# Nanobody edits against a bacterial intein C-terminal splicing domain-containing protein

Target sequence: MDYYQIPSLSSVYLEDSYVLAIHEHDDRLVFDLDVVLTENHPFYNQPKEGEQYCYKRALLRFSGVSYIEWVHRRFVKFTDAAGESDYGNIDVFSKEGDCCALAGDWGEVKVKCSTIELTFVDYD

Starting nanobody, with both chains numbered sequentially: QVQLQESGGGLVQPGGSLRLSCAASGSYFIIRRFGWYRQPPGKQREWVATITVYGTAYYADSVKGRFAISRDNAKNTVYLQMNDLKPEDTAVYYCNARQRKRLSWGQGTQVTVSS

Predicted starting complex, target first:
Amino acid sequence: MDYYQIPSLSSVYLEDSYVLAIHEHDDRLVFDLDVVLTENHPFYNQPKEGEQYCYKRALLRFSGVSYIEWVHRRFVKFTDAAGESDYGNIDVFSKEGDCCALAGDWGEVKVKCSTIELTFVDYD
Amino acid sequence: QVQLQESGGGLVQPGGSLRLSCAASGSYFIIRRFGWYRQPPGKQREWVATITVYGTAYYADSVKGRFAISRDNAKNTVYLQMNDLKPEDTAVYYCNARQRKRLSWGQGTQVTVSS
């Protein structure tokens, strides 16, 4: 199942979105993102000068988590010329049933959850 | 701003091979991601391949098994090895380089596959 078939993810492009942080809690896994919006997204704006995409701050939340398995982790920050940092992109997102696998420069994680939601932190 | 210079394009017969190179300059930071794109005559630019900073490679279905992307981080250079070339592979090939939210493009190099 492709991630864009999940309703809250239908108008985003995760492969070029940036992971700012990953938080684990009791029954939640949360990715703090600079998420790429496609032109059909309600919060879409024209990309800023010099940027390829429209980026918005959002939380990708996996809730009702029954287990988390880190295949590996590599939490090495990348810093740009403006001093902003991230851990890379979400290069892989696959879902079979309630099991998700995500991977990027930051590692690979498998999570079993009941709910997947994208919640925007700010909007313009 | 990163500057990109492609090379290695040309005329080749069907079944032949070419190796494209793209050198990046103008950045103190490692290039996070390189990509190859192509624009066939009269068509929109299409994605070909991407390589991450750690060397993980992704390919379009149309080139999988025939093309190989690689990078040399010491030279800040990305390569595209193109094997078993077909007339449909005729296009201007562009590299790009991403430093977080900023994307830089090369000027392109022509690849022509013809008898």

All structures and outcomes here come from computer predictions of the interface, not from measurement.

## Basic side chains in CDR1 and CDR3

Problem: What does lysine in place of the nanobody's Arg32, in CDR1, do?

Solution: The calculation disfavors it, so the starting design remains the current lead. Arg32 lies against target Phe78 and forms a salt bridge with Asp86, whereas the variant has no reliable pose. Lysine keeps the charge, so arginine's reach or flat guanidinium group probably matters.

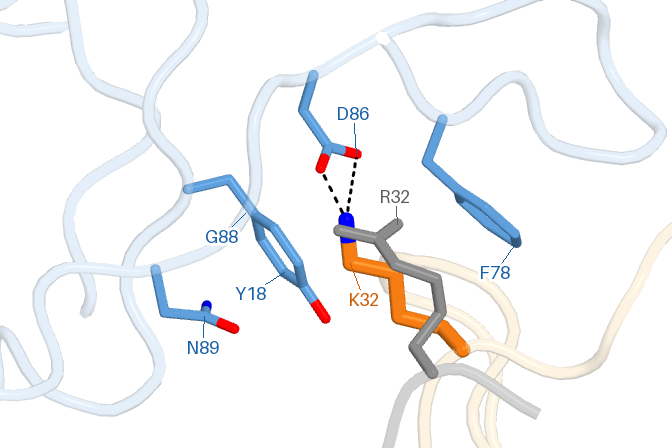
Lysine (orange) in place of Arg32 (gray), with target residues including Phe78 and Asp86 in blue. Each close-up shows one of several predicted models, with close polar atoms joined by dashes; some don't hold up in repeat predictions, and the text doesn't count them.

Problem: How does leucine in place of Arg100, in CDR3, fare?

Solution: It is predicted to impair binding. Arg100 pairs with target Asp34, Glu84 and Asp86, rests on Tyr18 and Asp80, and makes a backbone hydrogen bond to Tyr18. Leucine cannot balance this acidic cluster, which may explain why the variant cannot be placed confidently.

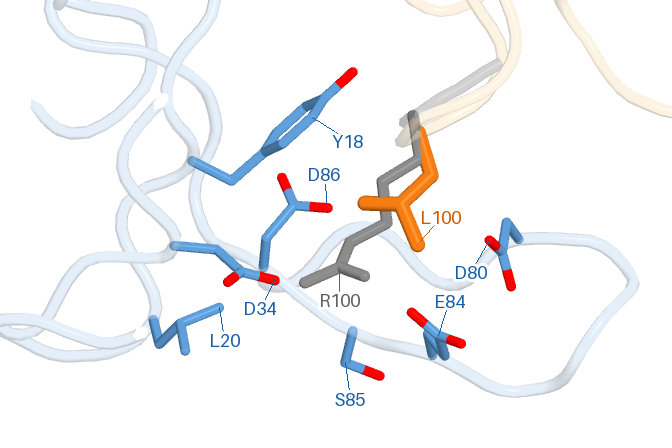
Leucine in place of Arg100, near target Tyr18, Asp34, Glu84 and Asp86.

Problem: What about methionine in place of Lys101, next along CDR3?

Solution: This is disfavored. Lys101 touches target Glu51 and Tyr55, forms a salt bridge with Asp34, and hydrogen-bonds to Gln52 backbone to backbone. Methionine is similarly long but neutral, and its pose is uncertain, suggesting that the charge matters.

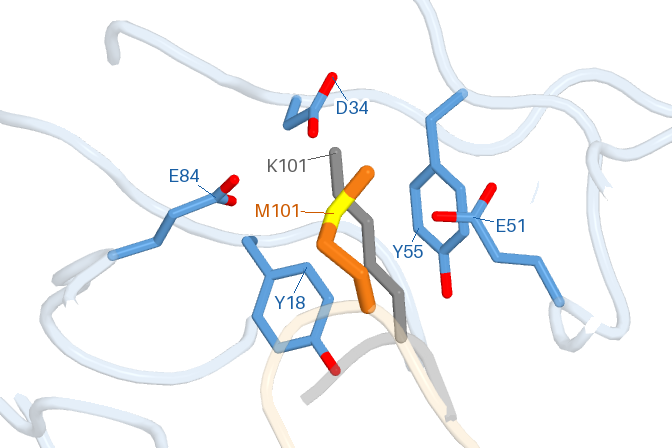
Methionine in place of Lys101, near target Asp34, Glu51 and Tyr55.

## CDR2 and the flanking loops

Problem: One variant has aspartate in place of both Tyr54 and Tyr58 in CDR2, plus tyrosine in place of Arg100 and threonine in place of Arg102 in CDR3. What follows?

Solution: Predicted binding is impaired, and no dependable pose emerges. In the current lead, Tyr54 covers target Arg74, Phe78 and Asp105, Tyr58 touches Asp91, and Arg102 hydrogen-bonds to the backbone of Glu49 and Gly50. Trading positive charge for negative plausibly suits this acidic surface poorly, but no single edit can be blamed.

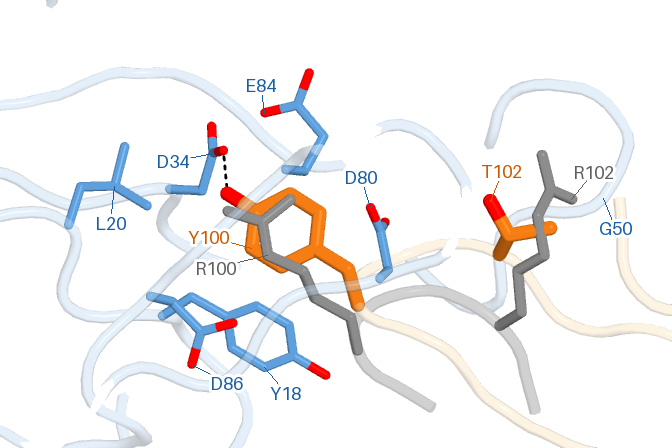
Tyrosine in place of Arg100 and threonine in place of Arg102, near target Asp34, Gly50 and Asp86.

Problem: What if tryptophan stands in place of both Tyr54 and Tyr58?

Solution: The calculation disfavors the pair, and the docking becomes uncertain. The larger rings may fit poorly around target Phe78 or Asp91, though either edit could be responsible.

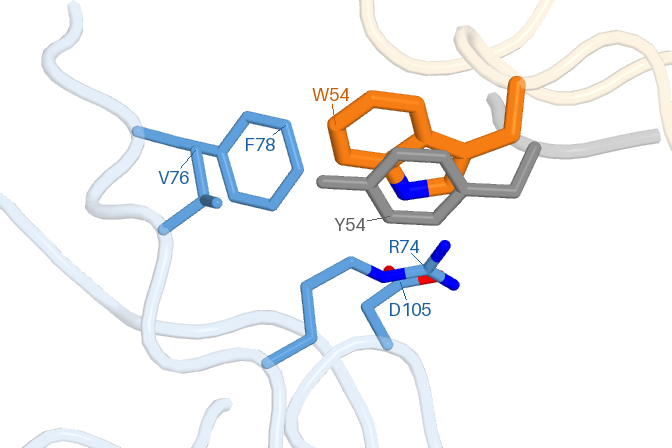
Tryptophan in place of Tyr54, near target Arg74, Phe78 and Asp105.

Problem: What is the effect of asparagine in place of Arg33, in CDR1?

Solution: The edit is predicted to impair binding. Arg33 leans on target Asn89 and forms a salt bridge with Asp91. Short, neutral asparagine cannot make that bridge, a likely reason the model finds no firm placement.

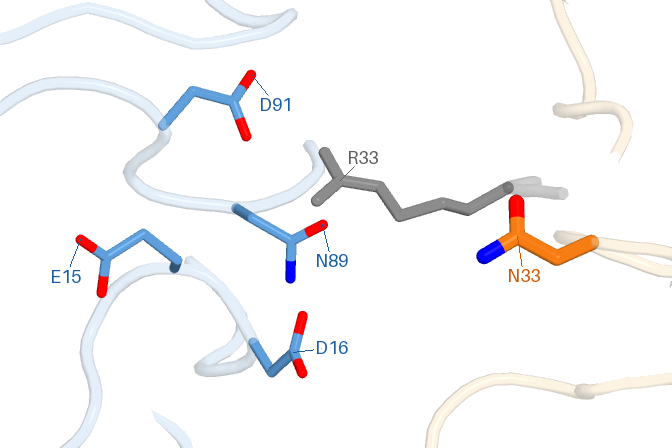
Asparagine in place of Arg33, near target Asn89 and Asp91.

Problem: How does tyrosine in place of Arg32 compare?

Solution: It is disfavored, with no trustworthy pose. A ring could pack on target Phe78 but offers Asp86 no charge. Together with the lysine variant, this suggests that the site prefers both arginine's charge and its shape.

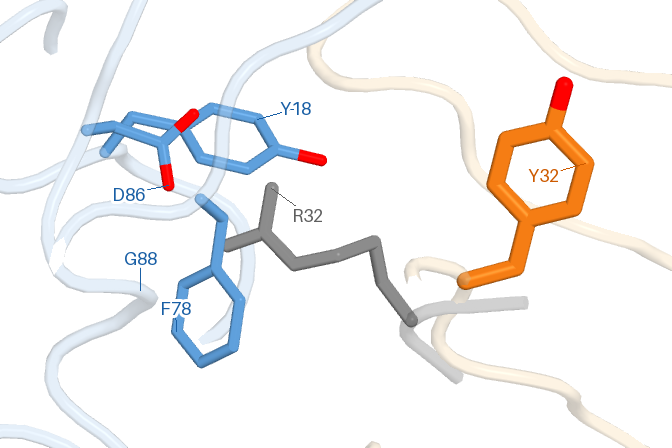
Tyrosine in place of Arg32, near target Phe78 and Asp86.

Problem: What comes of leucine in place of Ile30, also in CDR1?

Solution: The calculation favors it, and it becomes the current lead. Neither side chain holds a steady contact with the target, so contacts do not explain the gain.

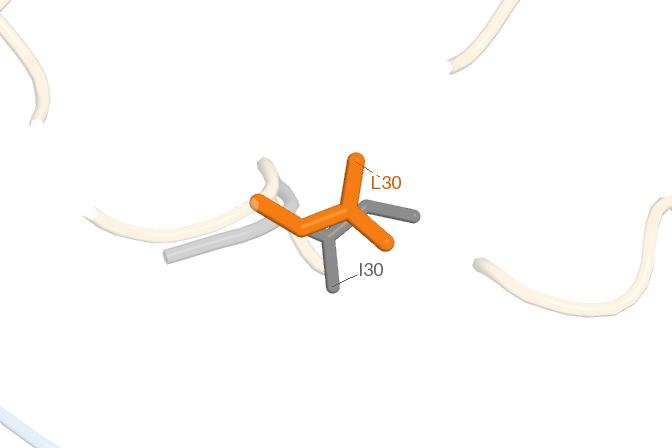
Leucine in place of Ile30, with no target residue close enough to draw.

Problem: What does histidine in place of Thr52, in CDR2, do?

Solution: Binding is predicted to suffer. Thr52 only grazes target Asp91 and Asp105, yet the variant lacks a reliable pose. There may be too little room for a ring.

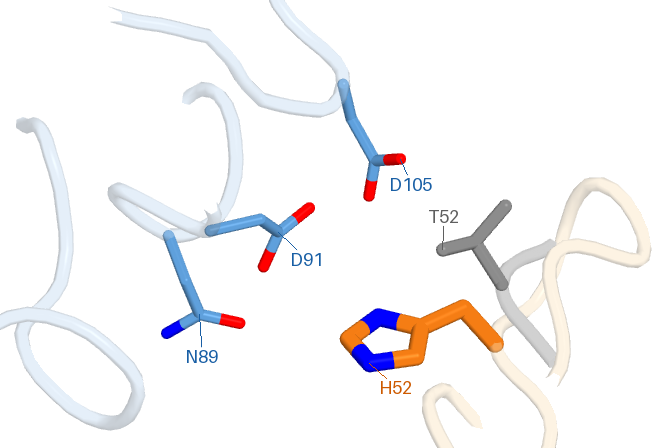
Histidine in place of Thr52, near target Asn89, Asp91 and Asp105.

## CDR3 and the surrounding loop positions

Problem: How does tyrosine in place of Leu103, in CDR3, fare?

Solution: It is predicted to improve binding greatly and joins the current lead. Leucine packs only on target Gln52. Tyrosine keeps that contact, reaches target Tyr53 and hydrogen-bonds to Asp16, so a ring with a polar tip appears to suit the site. Meanwhile, nanobody Arg98 switches a hydrogen bond from Gln52 to Asn89, and nanobody Phe29 loses touch with Asp80.

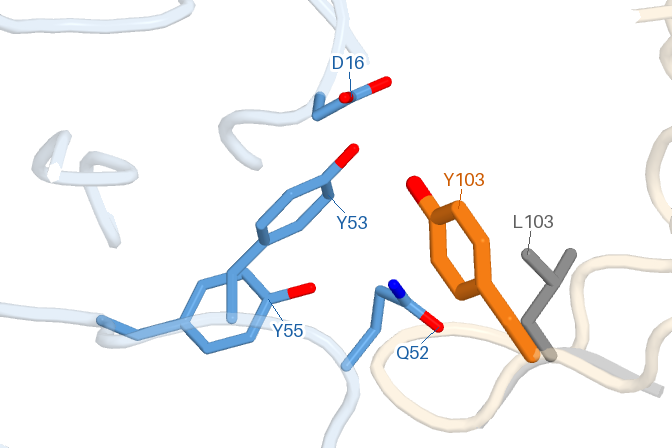
Tyrosine in place of Leu103, near target Asp16, Gln52 and Tyr53.

Problem: What happens with alanine in place of Val53, in CDR2, and histidine in place of Arg98, in CDR3?

Solution: The pair is strongly disfavored. Alanine still packs on target Phe78. Histidine, however, gives up arginine's salt bridge with Asp16 and hydrogen bonds to Asn89 and the Glu15 backbone, instead touching and hydrogen-bonding to Gln52.

Elsewhere, nanobody Arg33 loses a salt bridge with Asp105, and Lys101 and Arg102 lose hydrogen bonds to the target backbone at Gln52 and Gly50. New contacts from nanobody Phe29, Thr52 and Tyr103 apparently do not compensate.

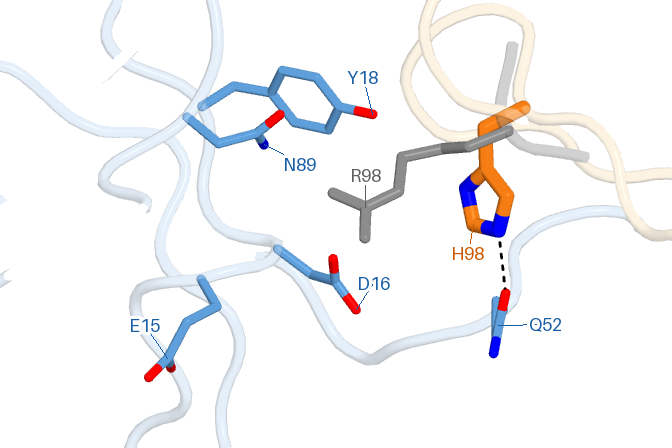
Histidine in place of Arg98, near target Glu15, Asp16, Gln52 and Asn89.

Problem: What about threonine in place of Tyr28, in CDR1, with aspartate in place of Gly55, in CDR2?

Solution: This variant is favored, and both edits are carried forward. Neither position steadily touches the target before or after, so the gain is unexplained and cannot be assigned to either edit.

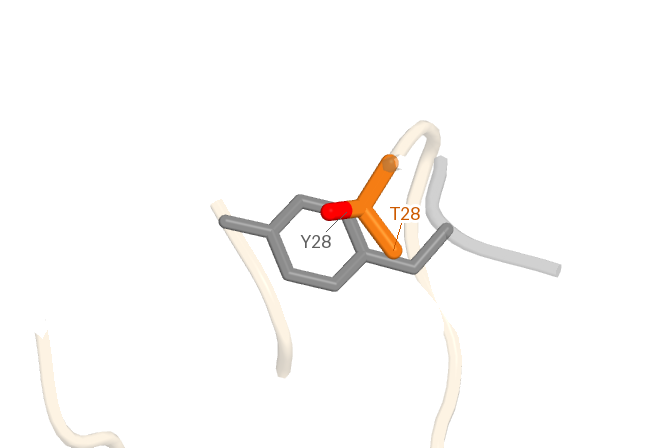
Threonine in place of Tyr28, with no target residue within drawing range.

Problem: What does leucine in place of Gln99, in CDR3, do?

Solution: It is predicted to impair binding severely. Neither residue makes a lasting target contact, but nanobody Lys101 loses its backbone bond to Gln52, and Tyr103 loses target Asp16 and Tyr53. The edit probably shifts the loop in this setting.

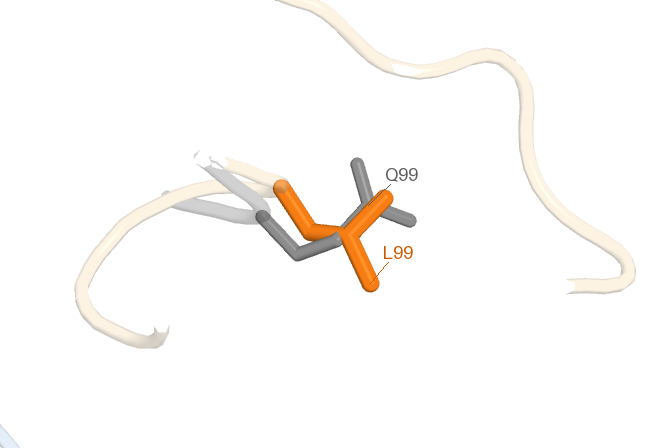
Leucine in place of Gln99, with no target residue near enough to show.

Problem: How does serine in place of Phe29, in CDR1, compare?

Solution: The calculation disfavors it. Phenylalanine rests on target Ala81, while the small serine makes no steady contact. Nanobody Tyr103 also loses its hydrogen bond to Asp16, which may contribute.

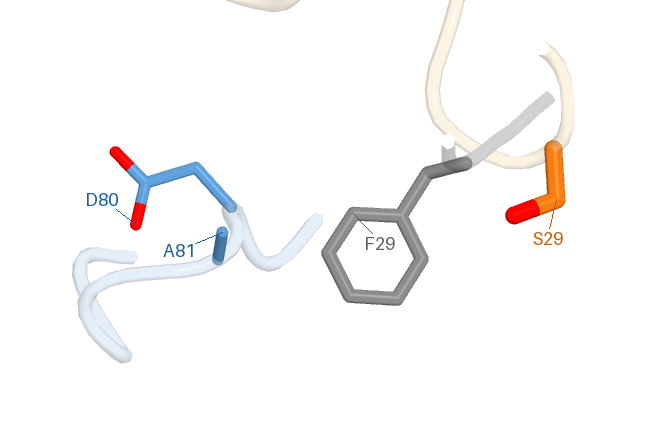
Serine in place of Phe29, near target Asp80 and Ala81.

Problem: What follows from lysine in place of Tyr103?

Solution: Predicted binding is sharply impaired, and the pose becomes uncertain. Lysine might pair with target Asp16, but lacks the ring that lies on Gln52 and Tyr53. Since leucine also gives a defined pose, packing seems more useful here than charge.

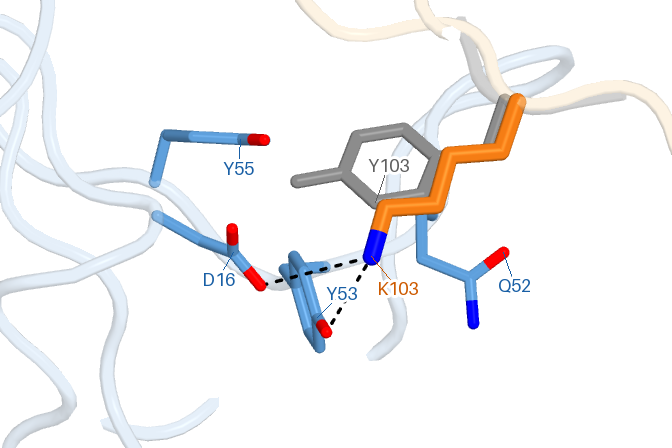
Lysine in place of Tyr103, near target Asp16, Gln52 and Tyr53.

Problem: What if one variant combines serine in place of Phe29, alanine in place of Val53, histidine in place of Arg98 and leucine in place of Gln99?

Solution: The combination is favored and becomes the current lead, although each edit belongs to an earlier disfavored variant. Ser29 gives up target Ala81, Ala53 keeps Phe78, His98 only brushes Asp16, and Leu99 makes no steady contact.

These contacts do not explain the gain, but the bonds lost elsewhere in those earlier variants survive here. Perhaps the neighboring edits at 98 and 99 accommodate each other, though no variant isolates that pair.

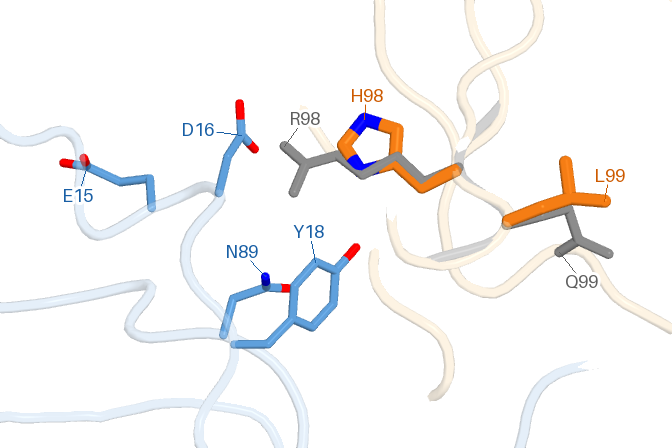
Histidine in place of Arg98 and leucine in place of Gln99, with target Glu15, Asp16, Tyr18 and Asn89.

Problem: What is the effect of tyrosine in place of Arg33?

Solution: The calculation strongly disfavors it, and the current lead stands. Arg33 now hydrogen-bonds to target Asn89 and forms salt bridges with Asp91 and Asp105. Like asparagine, tyrosine gives no convincing pose, which points to a need for positive charge.

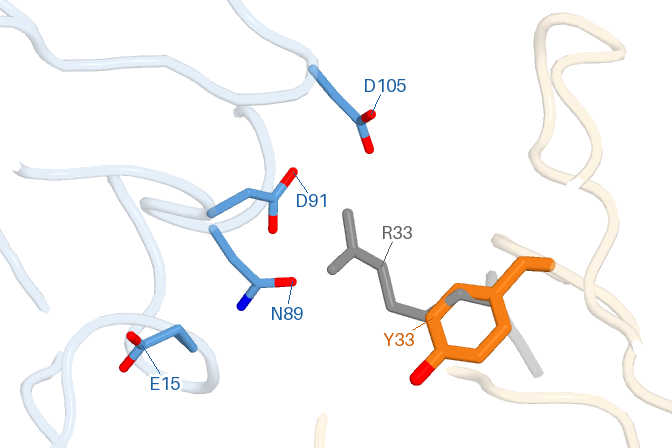
Tyrosine in place of Arg33, near target Asn89, Asp91 and Asp105.

## The whole interface

The best design carries Thr28, Ser29, Leu30, Ala53, Asp55, His98, Leu99 and Tyr103. It has a confidently modelled interface and is predicted to bind far better than the start.

Final sequence: QVQLQESGGGLVQPGGSLRLSCAASGSTSLIRRFGWYRQPPGKQREWVATITAYDTAYYADSVKGRFAISRDNAKNTVYLQMNDLKPEDTAVYYCNAHLRKRYSWGQGTQVTVSS

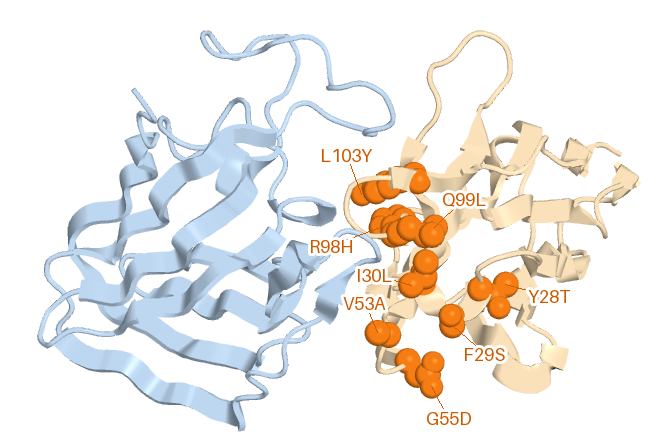
The final complex, with the target pale blue, the nanobody pale orange and the changed side chains as orange spheres.

The predictions favor positive side chains facing this target's acidic patches: Arg32 at Asp86, Arg33 at Asp91 and Asp105, Arg100 at Asp34 and Asp86, and Lys101 at Asp34. Nanobody Lys101 and Arg102 also bond to the backbone of the target loop from Glu49 to Gln52.

Around these charges, the calculation favors tyrosine at nanobody position 103, packing on target Gln52 and Tyr53 and hydrogen-bonding to Asp16. Nanobody Ala53 and Tyr54 cover target Phe78, while Tyr58 meets Asp91 and Val92.

The predictions argue against neutral replacements at nanobody positions 32, 33, 100 and 101, lysine at 32 or 103, histidine at 52, and tryptophans at both 54 and 58. They favor Ser29, Ala53, His98 and Leu99 as a set, but not in the smaller subsets tried.